Interviewer: How does a small helical binder cover a surface where exposed aromatic rings sit among charged side chains? That is the problem on our target, a winged helix-turn-helix transcriptional regulator.

The target sequence is: MNVYILYMEADRSIFVETFGGAPYVRVLDFLLTFRDFDYSKSQVAKEAGVARATIEKIWKTLLNKGFIAKTRIIGRATMYKLNTKNPEIKALLELDFKISQAKTEEAFNKDKQKILA

The starting minibinder is: NKKEIKKELKALESSVKEYYAKYKKIFVEKLGYTEEEFEKGFYTPVDHVRLIMRRYKELEKKLQ

Designer: It has to bury the rings while leaving nearby charges paired or in water. Every structure and outcome here is computed, with no affinity measurement behind it.

Interviewer: The first step is K7→F/F38→L. Binder K7, in helix 1, lies against target F37 and near R72, while F38, in helix 2, touches target F108. What happens?

Designer: A large predicted loss, with no reliable bound arrangement. Either edit could be responsible. The starting design remains the running best.

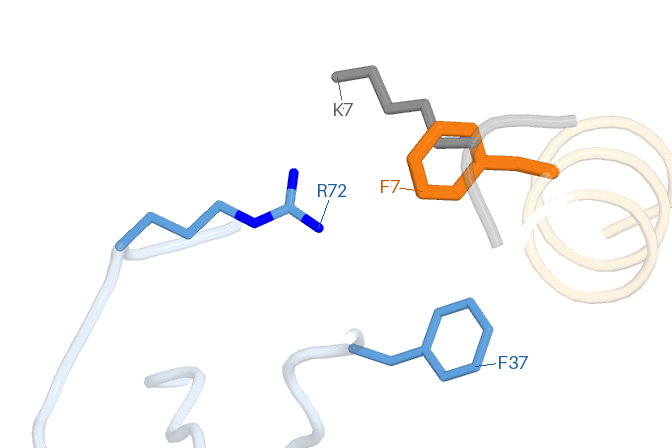
K7→F beside target F37 and R72, with the old side chain gray, the new one orange and target residues blue. Dashes in these pictures mark polar contacts in a single prediction; the text follows the consensus of the predictions, so the two can differ.

Interviewer: In helix 3, R55 rests on target F34 and forms a salt bridge with E47. What about R55→Q?

Designer: Predicted binding is much weaker, and the binder's placement becomes uncertain. Glutamine is shorter and uncharged, so it probably cannot both cover the ring and satisfy the acid.

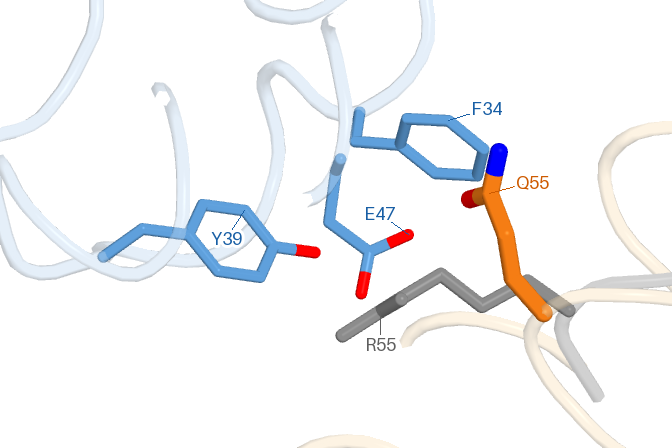
R55→Q overlaid on the earlier pose, with target F34, Y39 and E47.

Interviewer: E4→K reverses a charge in helix 1, where the glutamate pairs with target R72 and touches I74.

Designer: It underperforms badly in silico, with no convincing docking. The likely cause is that attraction to target R72 becomes repulsion.

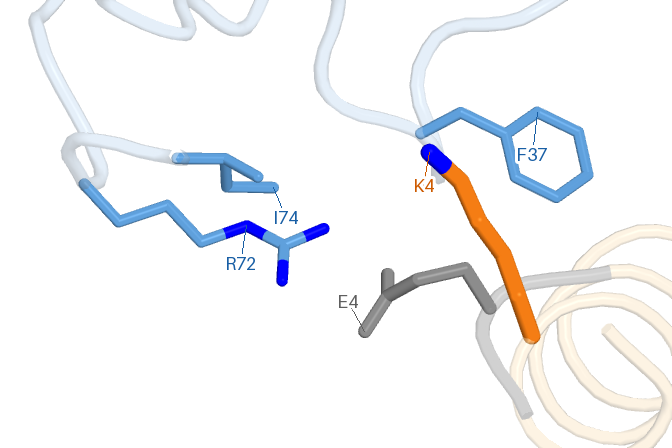
E4→K with target F37, R72 and I74.

Interviewer: Next is K22→E/H48→N. K22, in helix 1, lies on target F97. H48, in helix 3, contacts target T33 and hydrogen-bonds to D96.

Designer: The pair is predicted to be strongly deleterious, leaving no dependable contacts to inspect. Glutamate may repel nearby target acids, or asparagine may be too short for histidine's role, but this step cannot separate them.

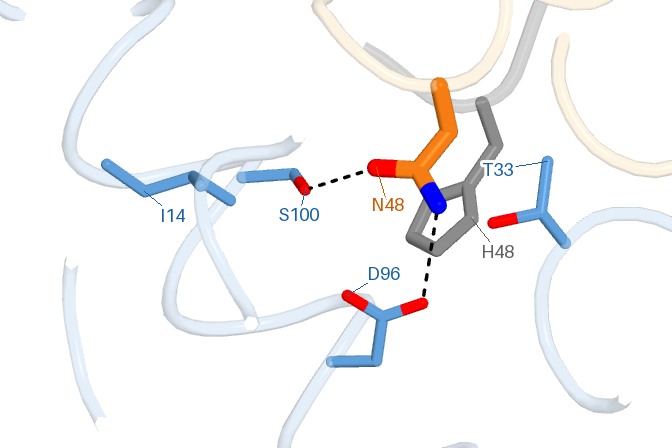
H48→N with target I14, T33, D96 and S100.

Interviewer: And K22→R alone, at that same contact with target F97?

Designer: That brings a predicted gain and becomes the running best. R22 stays on the ring and adds a salt bridge to target E94, plausibly because its broad, longer-reaching tip can serve both. Elsewhere, binder R54 now nestles against target D11.

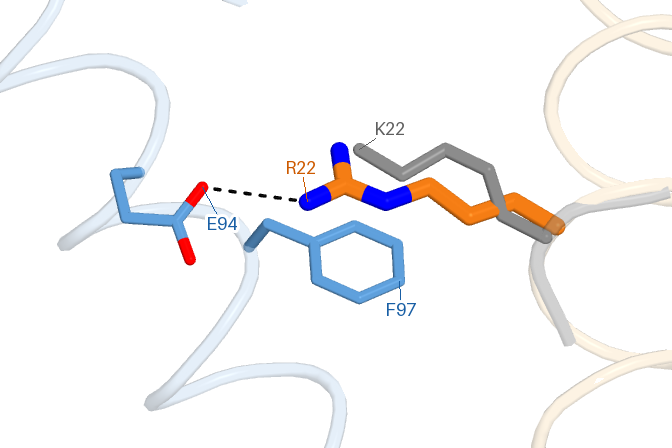
K22→R with target E94 and F97.

Interviewer: With R22 carried forward, what does E4→D/R55→G do? Those binder residues bridge to target R72 and E47, respectively.

Designer: The modelled interface deteriorates sharply, and no clear binding mode emerges. Aspartate shortens one side chain, while glycine removes the other and can loosen a helix. Given R55→Q, losing arginine may suffice, so aspartate's own effect is unknown.

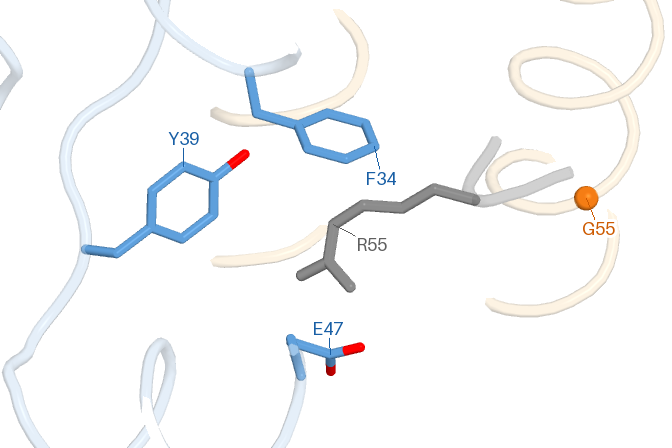
R55→G overlaid on the earlier pose, with target F34, Y39 and E47.

Interviewer: How about H48→Q, replacing the histidine that sits against target T33 and D96?

Designer: It underperforms in silico. Glutamine hydrogen-bonds to target S100 and the backbone of D96, but histidine's packing goes, and binder D47 ends up near the like charge of target D96. Binder P45 and R54 also lose packing. The new bonds apparently do not repay the ring's fit.

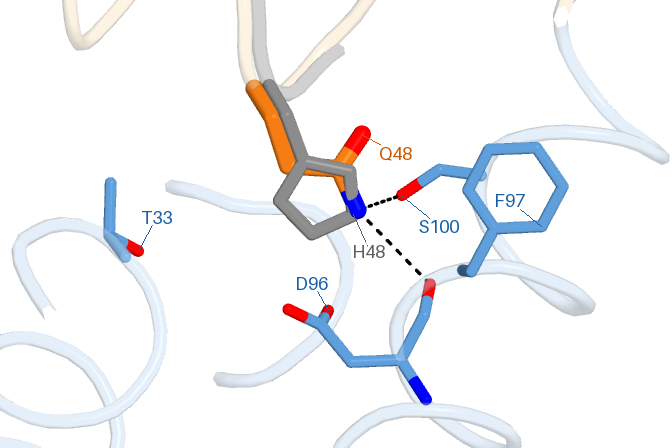
H48→Q with target T33, D96, F97 and S100.

Interviewer: E39→D shortens a helix 2 residue that has no persistent contact with the target.

Designer: It is predicted to be neutral. Aspartate makes no lasting contact either and keeps the charge, which probably explains it. The edit is not carried forward.

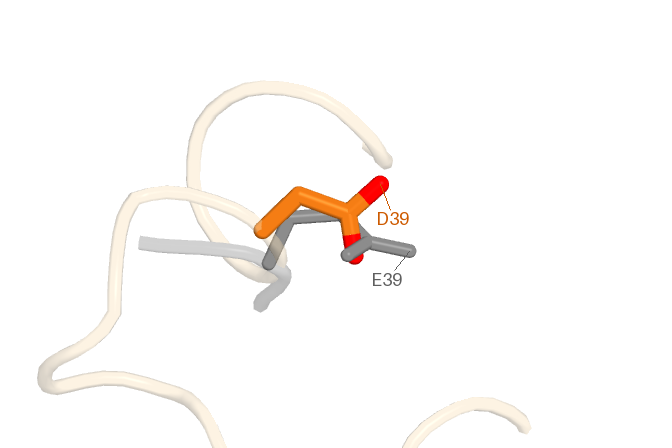
E39→D, with no target residue near enough to draw.

Interviewer: Y23, in helix 1, fits against target F97, Q101 and T104, and hydrogen-bonds to the Q101 backbone. What comes of Y23→L?

Designer: Much weaker predicted binding, without a trustworthy pose. Leucine is hydrophobic but lacks tyrosine's reach and hydroxyl, so it presumably cannot span that patch.

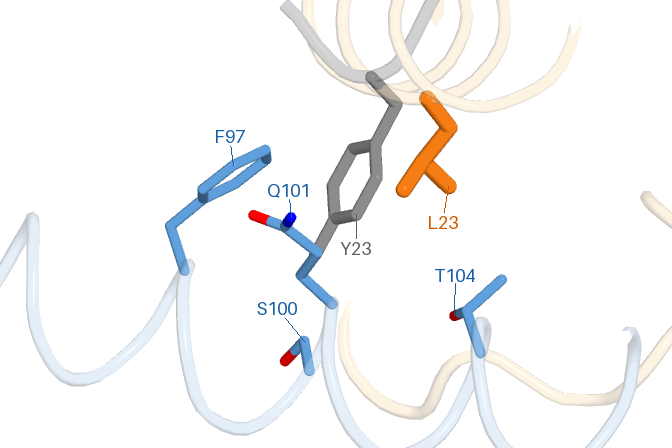
Y23→L with target F97, S100, Q101 and T104.

Interviewer: S15, also in helix 1, hydrogen-bonds to target D36. What about S15→K?

Designer: The predicted loss is large. Lysine does form a salt bridge with target D36, but it also approaches the positive R35, and binder Y19 stops packing against that arginine. Disturbing the neighbour seems to cost more than the pairing earns.

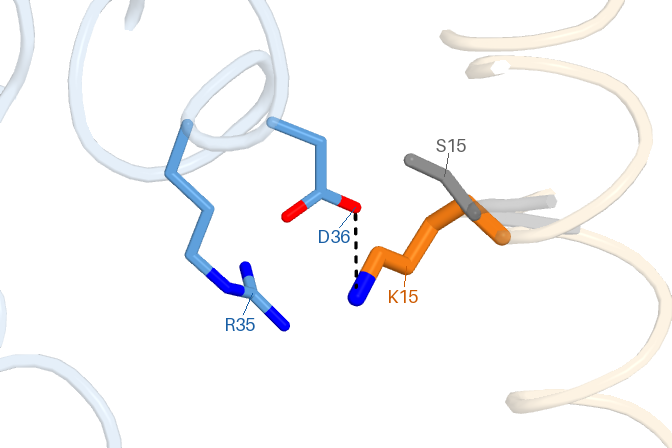
S15→K with target R35 and D36.

Interviewer: F27→Y adds a hydroxyl to a helix 1 ring that touches target T104, E105 and F108.

Designer: The modelled interface deteriorates. Of those partners, tyrosine keeps only E105, and binder Y23, L31 and P45 lose packing against target T104, E105 and A107, respectively. Accommodating the hydroxyl may push the surfaces apart.

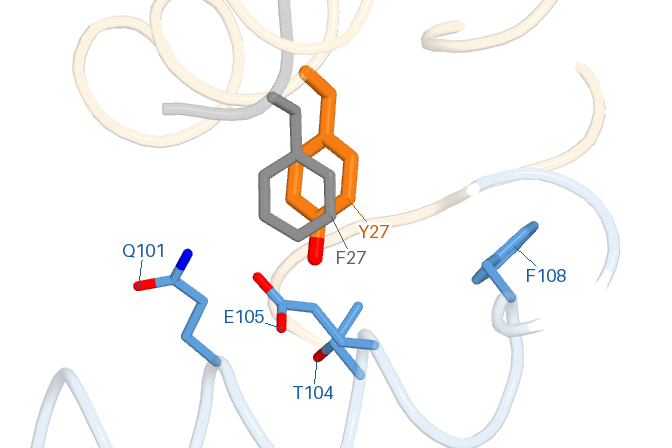
F27→Y with target Q101, T104, E105 and F108.

Interviewer: In helix 3, L51 is tucked against target S13 and T33. How does L51→Y fare?

Designer: It is predicted to be highly deleterious, and the binder cannot be placed reliably. The ring may simply be too big for the space leucine fills.

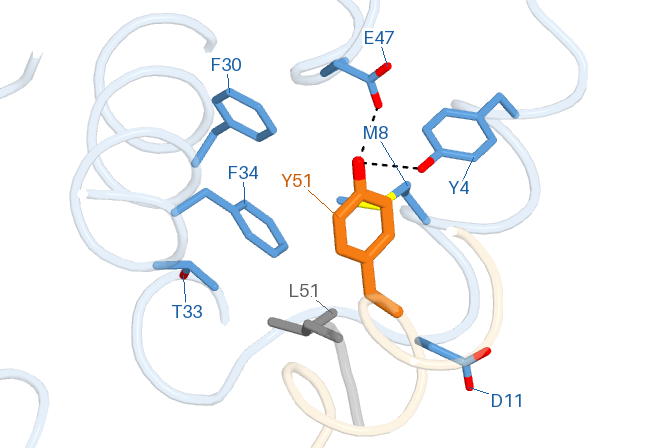
L51→Y with nearby target residues, including D11, T33, F34 and E47.

Interviewer: Then E4→M/R22→A. Binder E4 meets target R72 and I74, while binder R22 meets target E94 and F97.

Designer: This underperforms by a wide margin in silico and yields no credible complex. Neither replacement can form a salt bridge, a plausible cause, though their shares are unresolved.

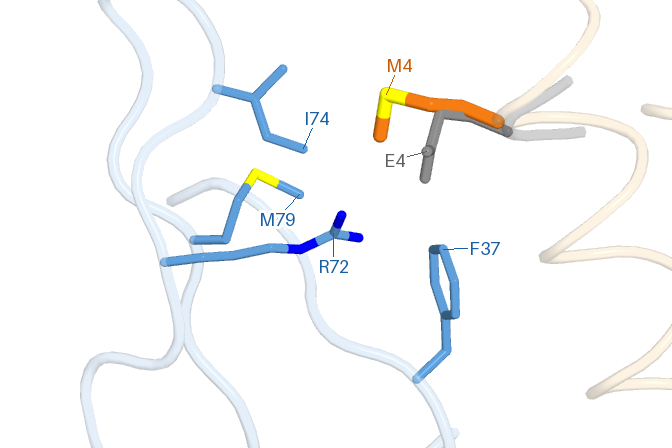
E4→M with target F37, R72, I74 and M79.

Interviewer: What about Y33→F/P45→E? Y33, in the loop after helix 1, touches target F108 and K112. P45, in helix 2, touches target A107 and F108.

Designer: The modelled interface improves, and both edits join R22 in the running best. Both positions keep their packing partners, and the backbone of E45 hydrogen-bonds to target T104, although its charge sits near target D111. Replacing proline frees a backbone NH, which might explain the gain, but neither edit is tested alone.

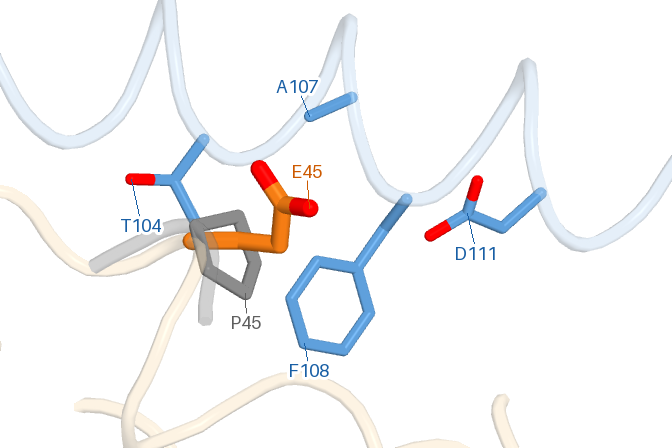
P45→E with target T104, A107, F108 and D111.

Interviewer: On that design, K7→W replaces the lysine lying against target F37 and near R72.

Designer: Predicted binding is far weaker. The binder shifts, and tryptophan finds no stable partner. Binder E4 and Y19 lose packing with target I74 and R35, and binder R54 loses its bridge to target D11. The bulky ring probably fits poorly where a flexible chain lay.

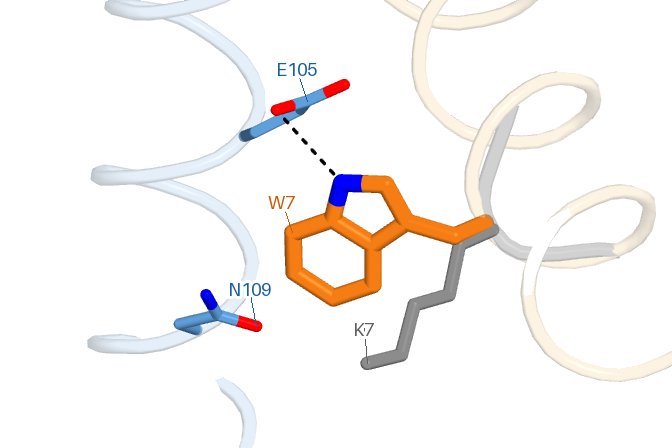
K7→W, with the earlier binder overlaid on the variant's pose, and target E105 and N109.

Interviewer: And L12→Y/L51→E? L12, in helix 1, contacts target F34, and L51 contacts target S13 and T33.

Designer: A large predicted loss, with no well-defined pose. Crowding at position 12 or burying a charge at 51 could each account for it.

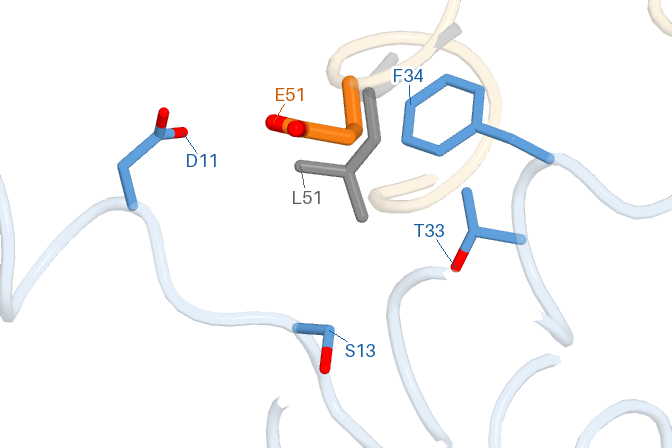
L51→E overlaid on the earlier pose, with target D11, S13, T33 and F34.

Interviewer: Which design comes out best overall?

Designer: The one carrying K22→R/Y33→F/P45→E. It far outperforms the start in silico, and its interface is confidently predicted.

Its sequence is: NKKEIKKELKALESSVKEYYARYKKIFVEKLGFTEEEFEKGFYTEVDHVRLIMRRYKELEKKLQ

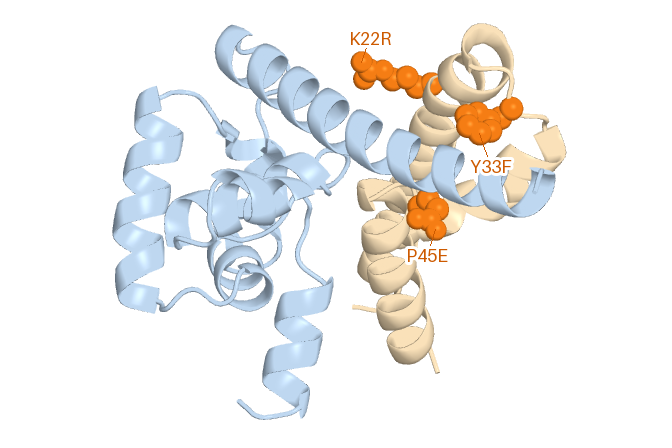
The final complex, with the target pale blue, the binder pale orange and the side chains changed by K22→R/Y33→F/P45→E as orange spheres.

Interviewer: So what does this target want from a binder?

Designer: The predictions favor aromatic packing along the target helix from F97 to F108, supplied by binder Y23 and F27. Beside target T33, they favor histidine at 48 and a compact hydrophobic leucine at 51. Around these patches, they prefer long, complementary charged side chains: binder E4 for target R72, R22 for E94, and R55 for E47. Each also covers a hydrophobic neighbour. Binder F33 and E45 are favored as a pair near target F108.

The predictions argue against removing or reversing those charges, shrinking Y23, adding a hydroxyl at 27, or putting bulky rings at 7 or 51. They also favor small serine over lysine at 15, where, as with glutamine at 48, a new polar contact comes at the expense of existing packing.